# Side-chain replacements in a minibinder against Haemophilus ducreyi oligoribonuclease

The surface this 81-residue minibinder covers on Haemophilus ducreyi oligoribonuclease includes a strand bearing acidic side chains, a helix presenting a tryptophan and a lysine, several loops and a charged helical patch. All structures and binding effects described here are predictions from modelled interfaces, not measurements.

Target sequence: MNKLANQHLIWIDLEMTGLDPNQDRIIEIATIVTDKDLNILAKGPVLAVHQPNTLLSKMNEWCIKTHTANGLIERVKQSKLTERAAELQTLDFLKQWVMKGSSPICGNSVAQDKRFLYQYMPDLADYFHYRHLDVSTLKELARRWKPEILQQFSKKNSHLALDDIRESIEELKFYREHFIKLA

Starting binder sequence: MTELKYFFGMIAYKYLSKNLPEELKEEYLNKLDGGKFGYIFDEFENFRIENGDDYSNFEKYVKAFSKEYIKRAIKEYKKRQ

Predicted structure:
Amino acid sequence: MNKLANQHLIWIDLEMTGLDPNQDRIIEIATIVTDKDLNILAKGPVLAVHQPNTLLSKMNEWCIKTHTANGLIERVKQSKLTERAAELQTLDFLKQWVMKGSSPICGNSVAQDKRFLYQYMPDLADYFHYRHLDVSTLKELARRWKPEILQQFSKKNSHLALDDIRESIEELKFYREHFIKLA
Amino acid sequence: MTELKYFFGMIAYKYLSKNLPEELKEEYLNKLDGGKFGYIFDEFENFRIENGDDYSNFEKYVKAFSKEYIKRAIKEYKKRQ
């Protein structure tokens, strides 16, 4: 594996039935690999994870309505993938692009994603370096130090159909351009 | 879905479901589960920062924001008749 593969970044997004890994389960996982400069190199599989209707019905009303409207609930019901099967398919993708242990987990508010991975997809959790690349950290700094740019980002993306991972990558690019001072 | 978006969506939806005038519910509740959710959440985050940015008062800020959202919805409806 060449030196450039050691600098690739794994971007992840999970959807769950809720926020408590002891009560809630993973219903969708997606990954994107970028280079160090945030160019997309590959898009991983977008996987709905099957969960029983008894678990799905326990979600709050807004969550049920939101996941129904975007089609995720139907995909979850129709899916034949367990969390383990989805984990293995994701790992098979990542092995082609990123050396094990070389990338932090990348995205927005990734500590929550990591809690679910640790419990339900532990081999995938172990595939990341232990550090985080959390775009929400930059958002918290921008909110306090340069709040005017947050509206500019929201307007820029309001007319684009972006998935959550691409939005996170674009948000980091936005902060690189408008918030971070590079030499 | 981030934790803040999850809590915002849950609390705002419950408050608006209870407090929006019935004739406005379909239009304005559906914005919370559609493509406008991200924009509305960003407006809320700016509102929260402008009003103290205290995470211990998150639910209070969501309810206060939701009250303003209802006022805006009523004003827009009256403009259309």
């Amino acid at each position: 594996m060449n030196k450039l593969a050691n600098q690739h970044l794994i971007w992840i997004d999970l959807e769950m039935t809720g926020l408590d890994p002891n009560q809630d389960r993973i219903i969708e996982i997606a990954t994107i690999v970028t280079d160090k400069d945030l160019n997309i190199l590959a898009k991983g599989p977008v996987l709905a994870v099957h969960q029983p209707n008894t678990l799905l019905s326990k979600m709050n009303e807004w969550c049920i309505k939101t996941h129904t409207a975007n089609g995720l609930i139907e995909r979850v019901k129709q899916s034949k993938l367990t969390e383990r099967a989805a984990e293995l398919q994701t790992l098979d993708f990542l092995k082609q692009w990123v050396m094990k242990g070389s990338s932090p987990i990348c995205g927005n508010s990734v500590a929550q994603d990591k809690r679910f991975l640790y419990q339900y997809m532990p081999d995938l959790a172990d595939y990341f370096h232990y550090r985080h690349l959390d775009v929400s950290t930059l958002k918290e700094l921008a909110r306090r130090w340069k709040p005017e740019i947050l509206q500019q980002f929201s307007k820029k993306n309001s007319h684009l159909a972006l998935d959550d991972i691409r939005e996170s990558i674009e948000e980091l690019k936005f902060y690189r351009e408008h918030f971070i001072k590079l030499a | 879905m981030t934790e803040l978006k999850y809590f915002f969506g849950m609390i705002a939806y419950k408050y608006l479901s209870k407090n929006l005038p019935e004739e406005l519910k379909e239009e304005y509740l559906n914005k919370l589960d559609g493509g406008k959710f991200g924009y509305i959440f960003d407006e809320f985050e700016n509102f929260r920062i402008e009003n103290g940015d205290d995470y211990s008062n998150f639910e209070k800020y969501v309810k206060a924001f939701s009250k303003e959202y209802i006022k805006r919805a009523i004003k827009e409806y009256k403009k259309r008749q």

Each design is built on and compared with the incumbent, the best design so far.

## D33V

If the binder takes on D33V, its engagement with the target is predicted to be greatly enhanced. In the binder's second helix, Asp33 lies against target Lys65 and forms a salt bridge with it. Valine keeps only the packing, and binder Asn30 loses its hydrogen bond to the same lysine. A compact, branched side chain may suit the lysine's hydrocarbon stem better than a carboxylate, which is costly to remove from water. This design becomes the incumbent.

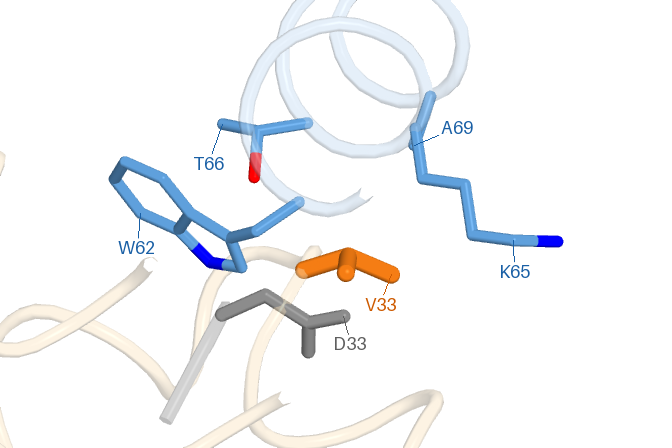
D33V beside target Trp62, Lys65, Thr66 and Ala69, with the old side chain gray, the new one orange and target residues blue. These views use one predicted model apiece and draw its polar contacts as dashes; the text follows the consensus of the predictions, so the two can differ.

## K5E/Y39E

The binder receives K5E/Y39E, and the predicted outcome for binding is an improvement. In its first helix, Lys5 pairs with target Glu167, whereas Glu5 only grazes target Trp62. In its third helix, Tyr39 rests on target Ser158, whereas Glu39 finds no lasting partner. These losses do not explain the gain, although new packing by binder Met1 and Thr2 may contribute. Both replacements are carried forward.

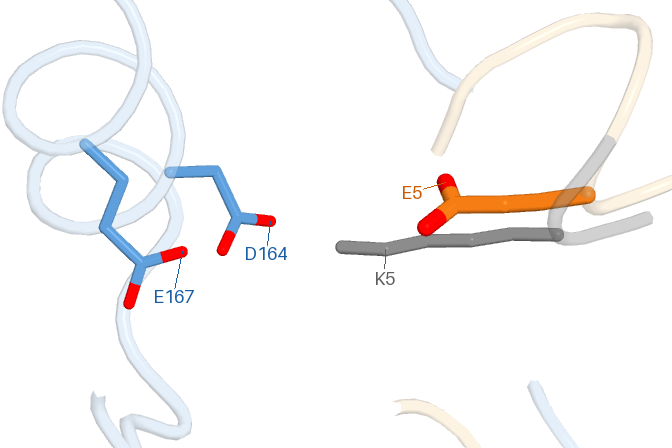
K5E with target Asp164 and Glu167.

## E3V/F37S

E3V/F37S is expected to make the binder looser than the incumbent. Valine at first-helix position 3 still touches target Leu19 and Gln112 but cannot keep the salt bridge to Arg115. Serine at third-helix position 37 gives up the phenylalanine's contact with target Trp62. Either loss could matter, and neither replacement is kept.

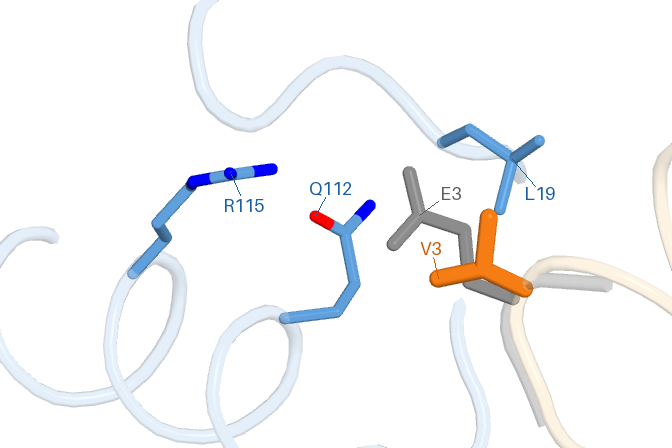
E3V with target Leu19, Gln112 and Arg115.

## F37S

F37S alone registers as a computed regression from the incumbent. Binder Phe37 sets its ring against target Trp62, while serine makes no sustained contact. Because this replacement is isolated, it suggests that burying a large nonpolar surface here supports the interface. The incumbent stands.

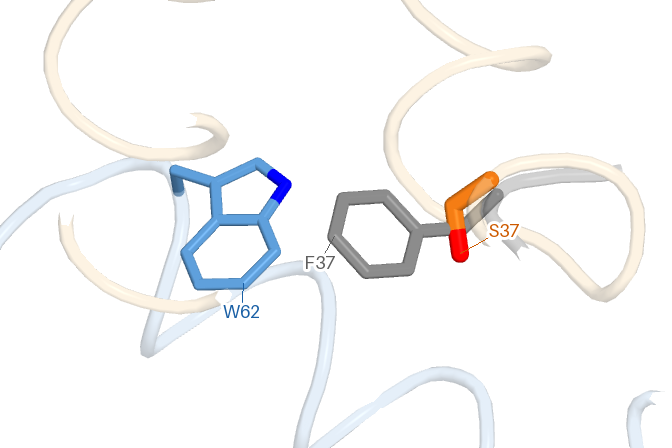
F37S with target Trp62.

## G9L/Y13H

With G9L/Y13H, the binder's engagement is predicted to be severely impaired. In its first helix, Gly9 brushes target Trp62, and Tyr13 lies across Glu61, Trp62 and Lys65. The variant cannot be placed reliably on the target, so its contacts are unknown. Leucine might crowd the tryptophan, or histidine might cover the patch less well. Both are set aside.

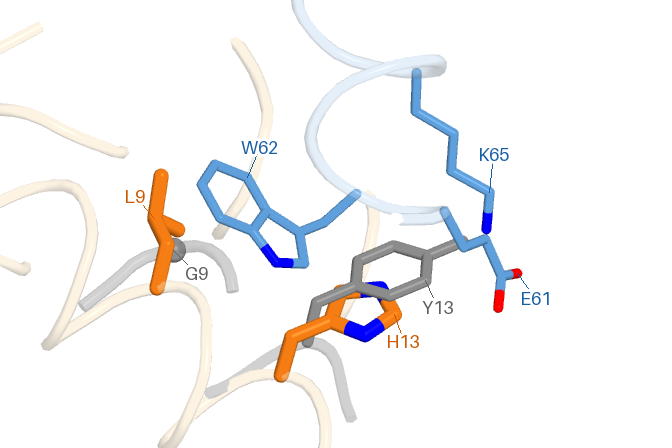
G9L/Y13H with target Glu61, Trp62 and Lys65.

## T2D/D42N

The next change is T2D/D42N, and modelled binding improves slightly. In the binder's N-terminal loop, Thr2 touches target Asn108 and Ser109, while Asp2 hydrogen-bonds to Ser109. Third-helix position 42 trades one glancing target contact, Lys155, for another, Leu150. Binder Met1 also shifts, gaining backbone hydrogen bonds to target Asp13 and Leu14 while losing one to Glu15. The terminus may be better seated, though neither replacement is tested alone. The pair joins the incumbent.

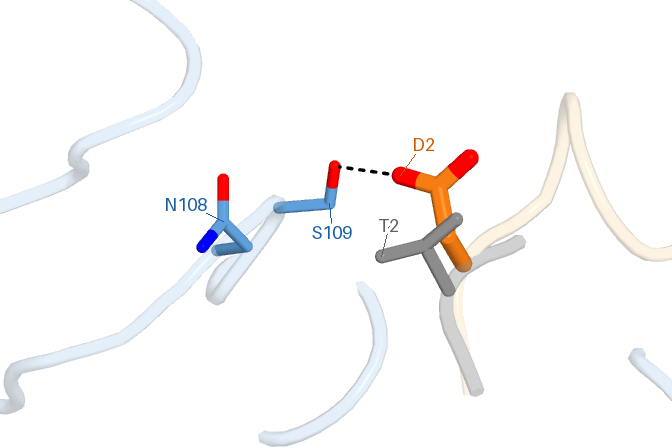
T2D with target Asn108 and Ser109.

## Y55D

Y55D is expected to leave the binder neither tighter nor looser. Tyr55, in a binder loop, hydrogen-bonds to target Glu140, while the shorter aspartate has no stable partner. Water may readily substitute for that bond, making its loss inexpensive. The incumbent keeps Tyr55.

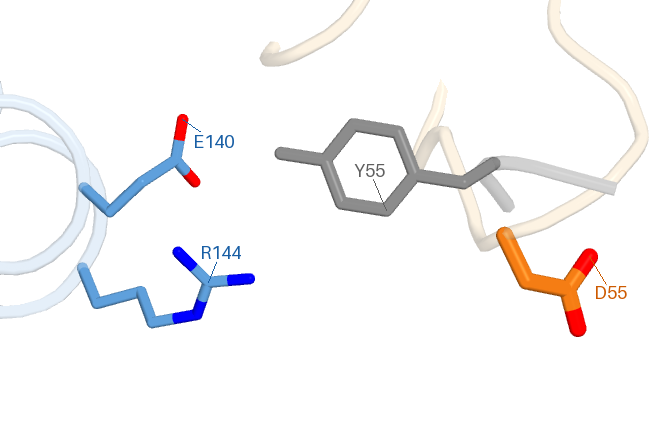
Y55D with target Glu140 and Arg144.

## D2K/D53Q

For D2K/D53Q, the prediction is essentially no change from the incumbent. Binder Lys2 replaces the hydrogen bond to target Ser109 with packing and forms salt bridges to Asp13 and Asp113. Binder loop position 53, previously unengaged, now meets target Arg143. Meanwhile, binder Met1 loses its backbone bonds to target Asp13 and Leu14, which may offset the gains. Neither replacement is retained.

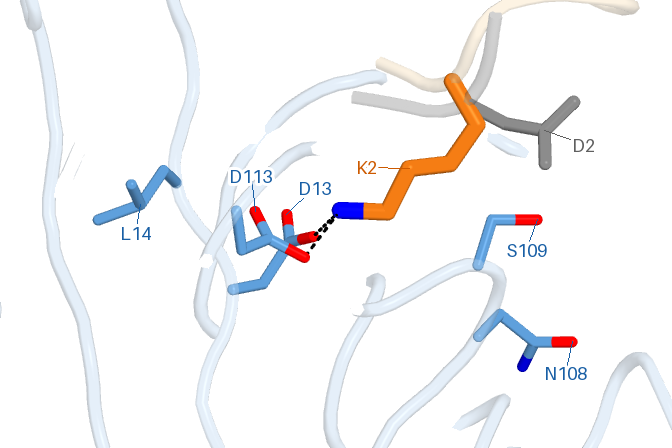
D2K with target Asp13, Leu14, Asn108, Ser109 and Asp113.

## M1W/V33N

If the binder adopts M1W/V33N, its predicted engagement falls sharply. Like methionine, binder Trp1 touches target Met16 and Leu19, and it also reaches Glu15, Trp62, Cys63, His67 and His159. Binder Asn33 stays against target Lys65 and adds hydrogen bonds to Thr66 and the Trp62 backbone. These richer contacts do not explain the result. Crowding by the indole or the cost of burying an amide could be responsible, and both replacements are dropped.

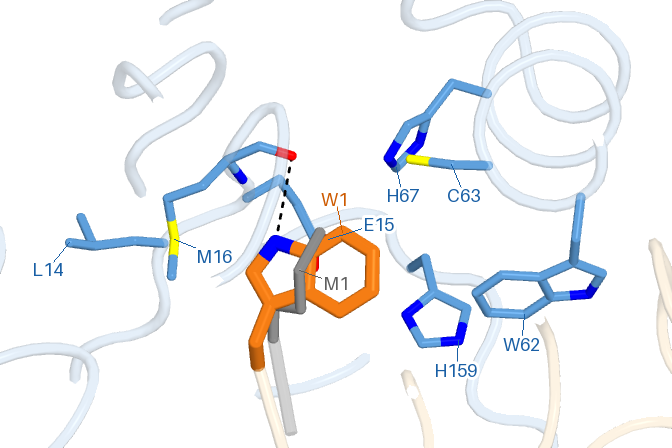
M1W with target Leu14, Glu15, Met16, Trp62, Cys63, His67 and His159.

## D2K/Y6W

D2K/Y6W is introduced, and the computed outcome is a slight decline. Binder Lys2 again pairs with target Asp13 and Asp113. In the first helix, binder Tyr6 covers target Gly18 and Leu19 and hydrogen-bonds to Asn60; tryptophan retains only the Leu19 contact. Since D2K also appears in a neutral design, losing the tyrosine is a plausible but unproven cause. The incumbent is unchanged.

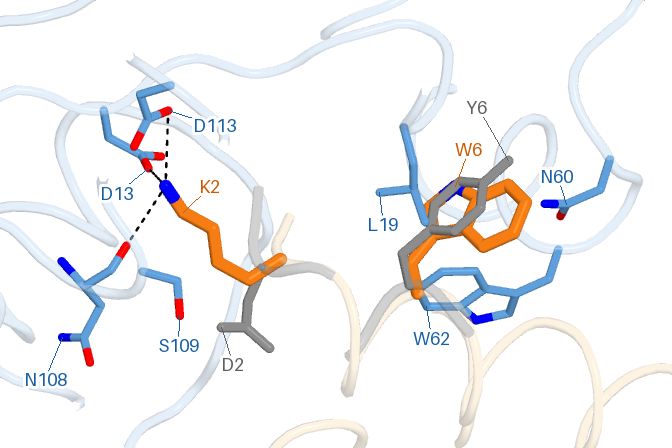
D2K/Y6W with target residues including Asp13, Leu19, Asn60, Ser109 and Asp113.

## K36E/F37S

K36E/F37S is predicted to give a looser binder. Third-helix position 36 makes no persistent target contact with either charge. Binder Phe37 now nestles among target Trp62, Asn157 and His159, whereas serine merely skims Lys156 and Asn157. The decline resembles that of F37S alone, so the missing ring could account for it. The pair is discarded.

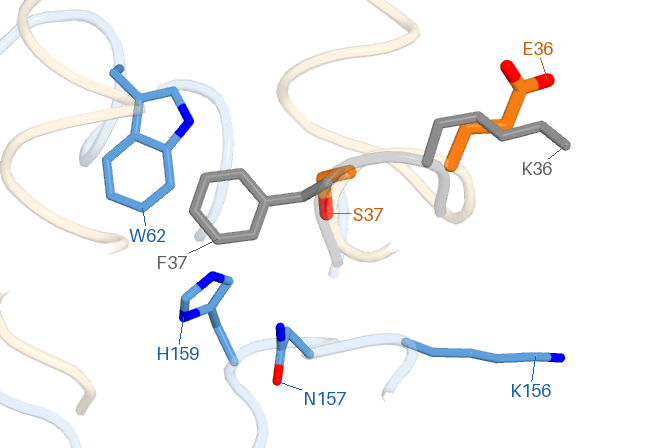
K36E/F37S with target Trp62, Lys156, Asn157 and His159.

## E5K/V33T

E5K/V33T comes out about level with the incumbent in predicted binding. Binder Lys5 preserves glutamate's hydrogen bond to target Asn157 and its contact with His159, although it approaches the like-charged Lys155. Binder Thr33, similar in shape to valine, still leans on target Lys65. Unless opposing effects cancel, position 5 tolerates either charge and position 33 accepts a hydroxyl. The incumbent remains.

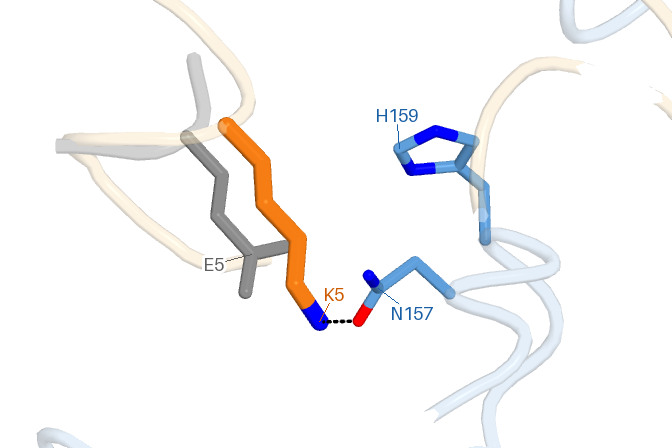
E5K with target Asn157 and His159.

## M1R

If the binder takes on M1R, its engagement is expected to be impaired. Arginine keeps the backbone bonds to target Asp13 and Leu14 and adds a salt bridge to Glu15 and a hydrogen bond to His159. However, it abandons methionine's packing against target Met16 and Leu19. The new polar bonds may not repay the cost of confining a large, charged group. Met1 stays.

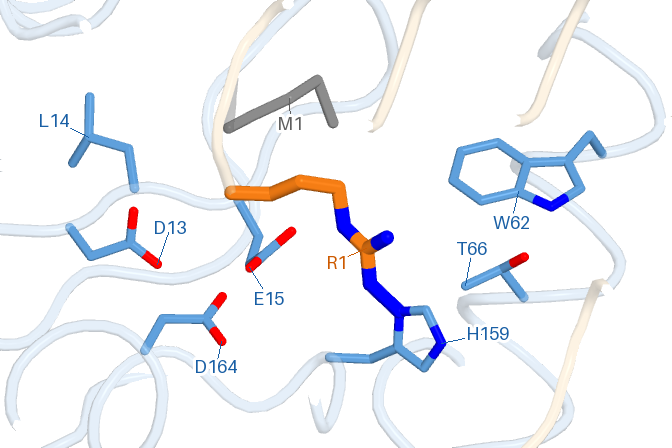
M1R with target residues including Asp13, Leu14, Glu15, Trp62 and His159.

## L32F/F37S

The binder receives L32F/F37S, and modelled binding declines steeply. Second-helix position 32 hydrogen-bonds to target Trp62 through its backbone with either side chain. Binder Ser37 hydrogen-bonds to target His159 but loses the aromatic packing. The drop exceeds that of F37S alone, hinting that Phe32 adds a penalty, though that comparison involves an earlier incumbent. Neither replacement is kept.

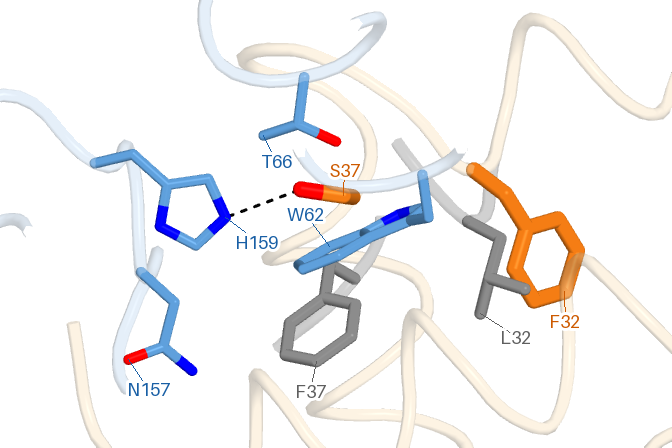
L32F/F37S with target Trp62, Thr66, Asn157 and His159.

## T2D/K5E/D33V/Y39E/D42N

The best design overall carries T2D/K5E/D33V/Y39E/D42N. Its interface is confidently modelled, and its predicted binding is far better than that of the start.

Final binder sequence: MDELEYFFGMIAYKYLSKNLPEELKEEYLNKLVGGKFGEIFNEFENFRIENGDDYSNFEKYVKAFSKEYIKRAIKEYKKRQ

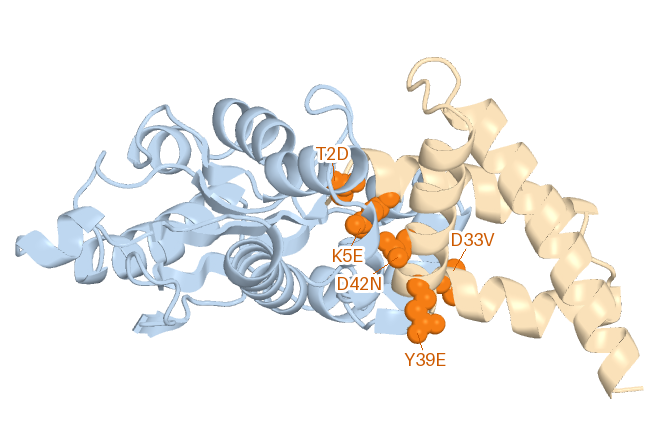
The final complex, with the target pale blue, the binder pale orange and side chains that differ from the start as orange spheres.

The predictions favor a binder that fits closely around target Trp62 and Lys65. They call for a compact, branched residue at binder position 33, valine or perhaps threonine, and an aromatic ring at 37. At the binder's N-terminus, they favor methionine, with its backbone bonded to the target strand and its flexible side chain against target Met16 and Leu19. Paired replacements give less direct support for keeping binder Glu3, Tyr6, Gly9, Tyr13 and Leu32, while positions 2, 5, 53 and 55 appear more tolerant.

The choices to avoid in the binder are aspartate at 33, serine at 37, arginine at 1, and the combinations G9L/Y13H and M1W/V33N. On this surface, extra salt bridges and hydrogen bonds do not reliably improve predicted binding, especially when they displace well-fitted nonpolar packing.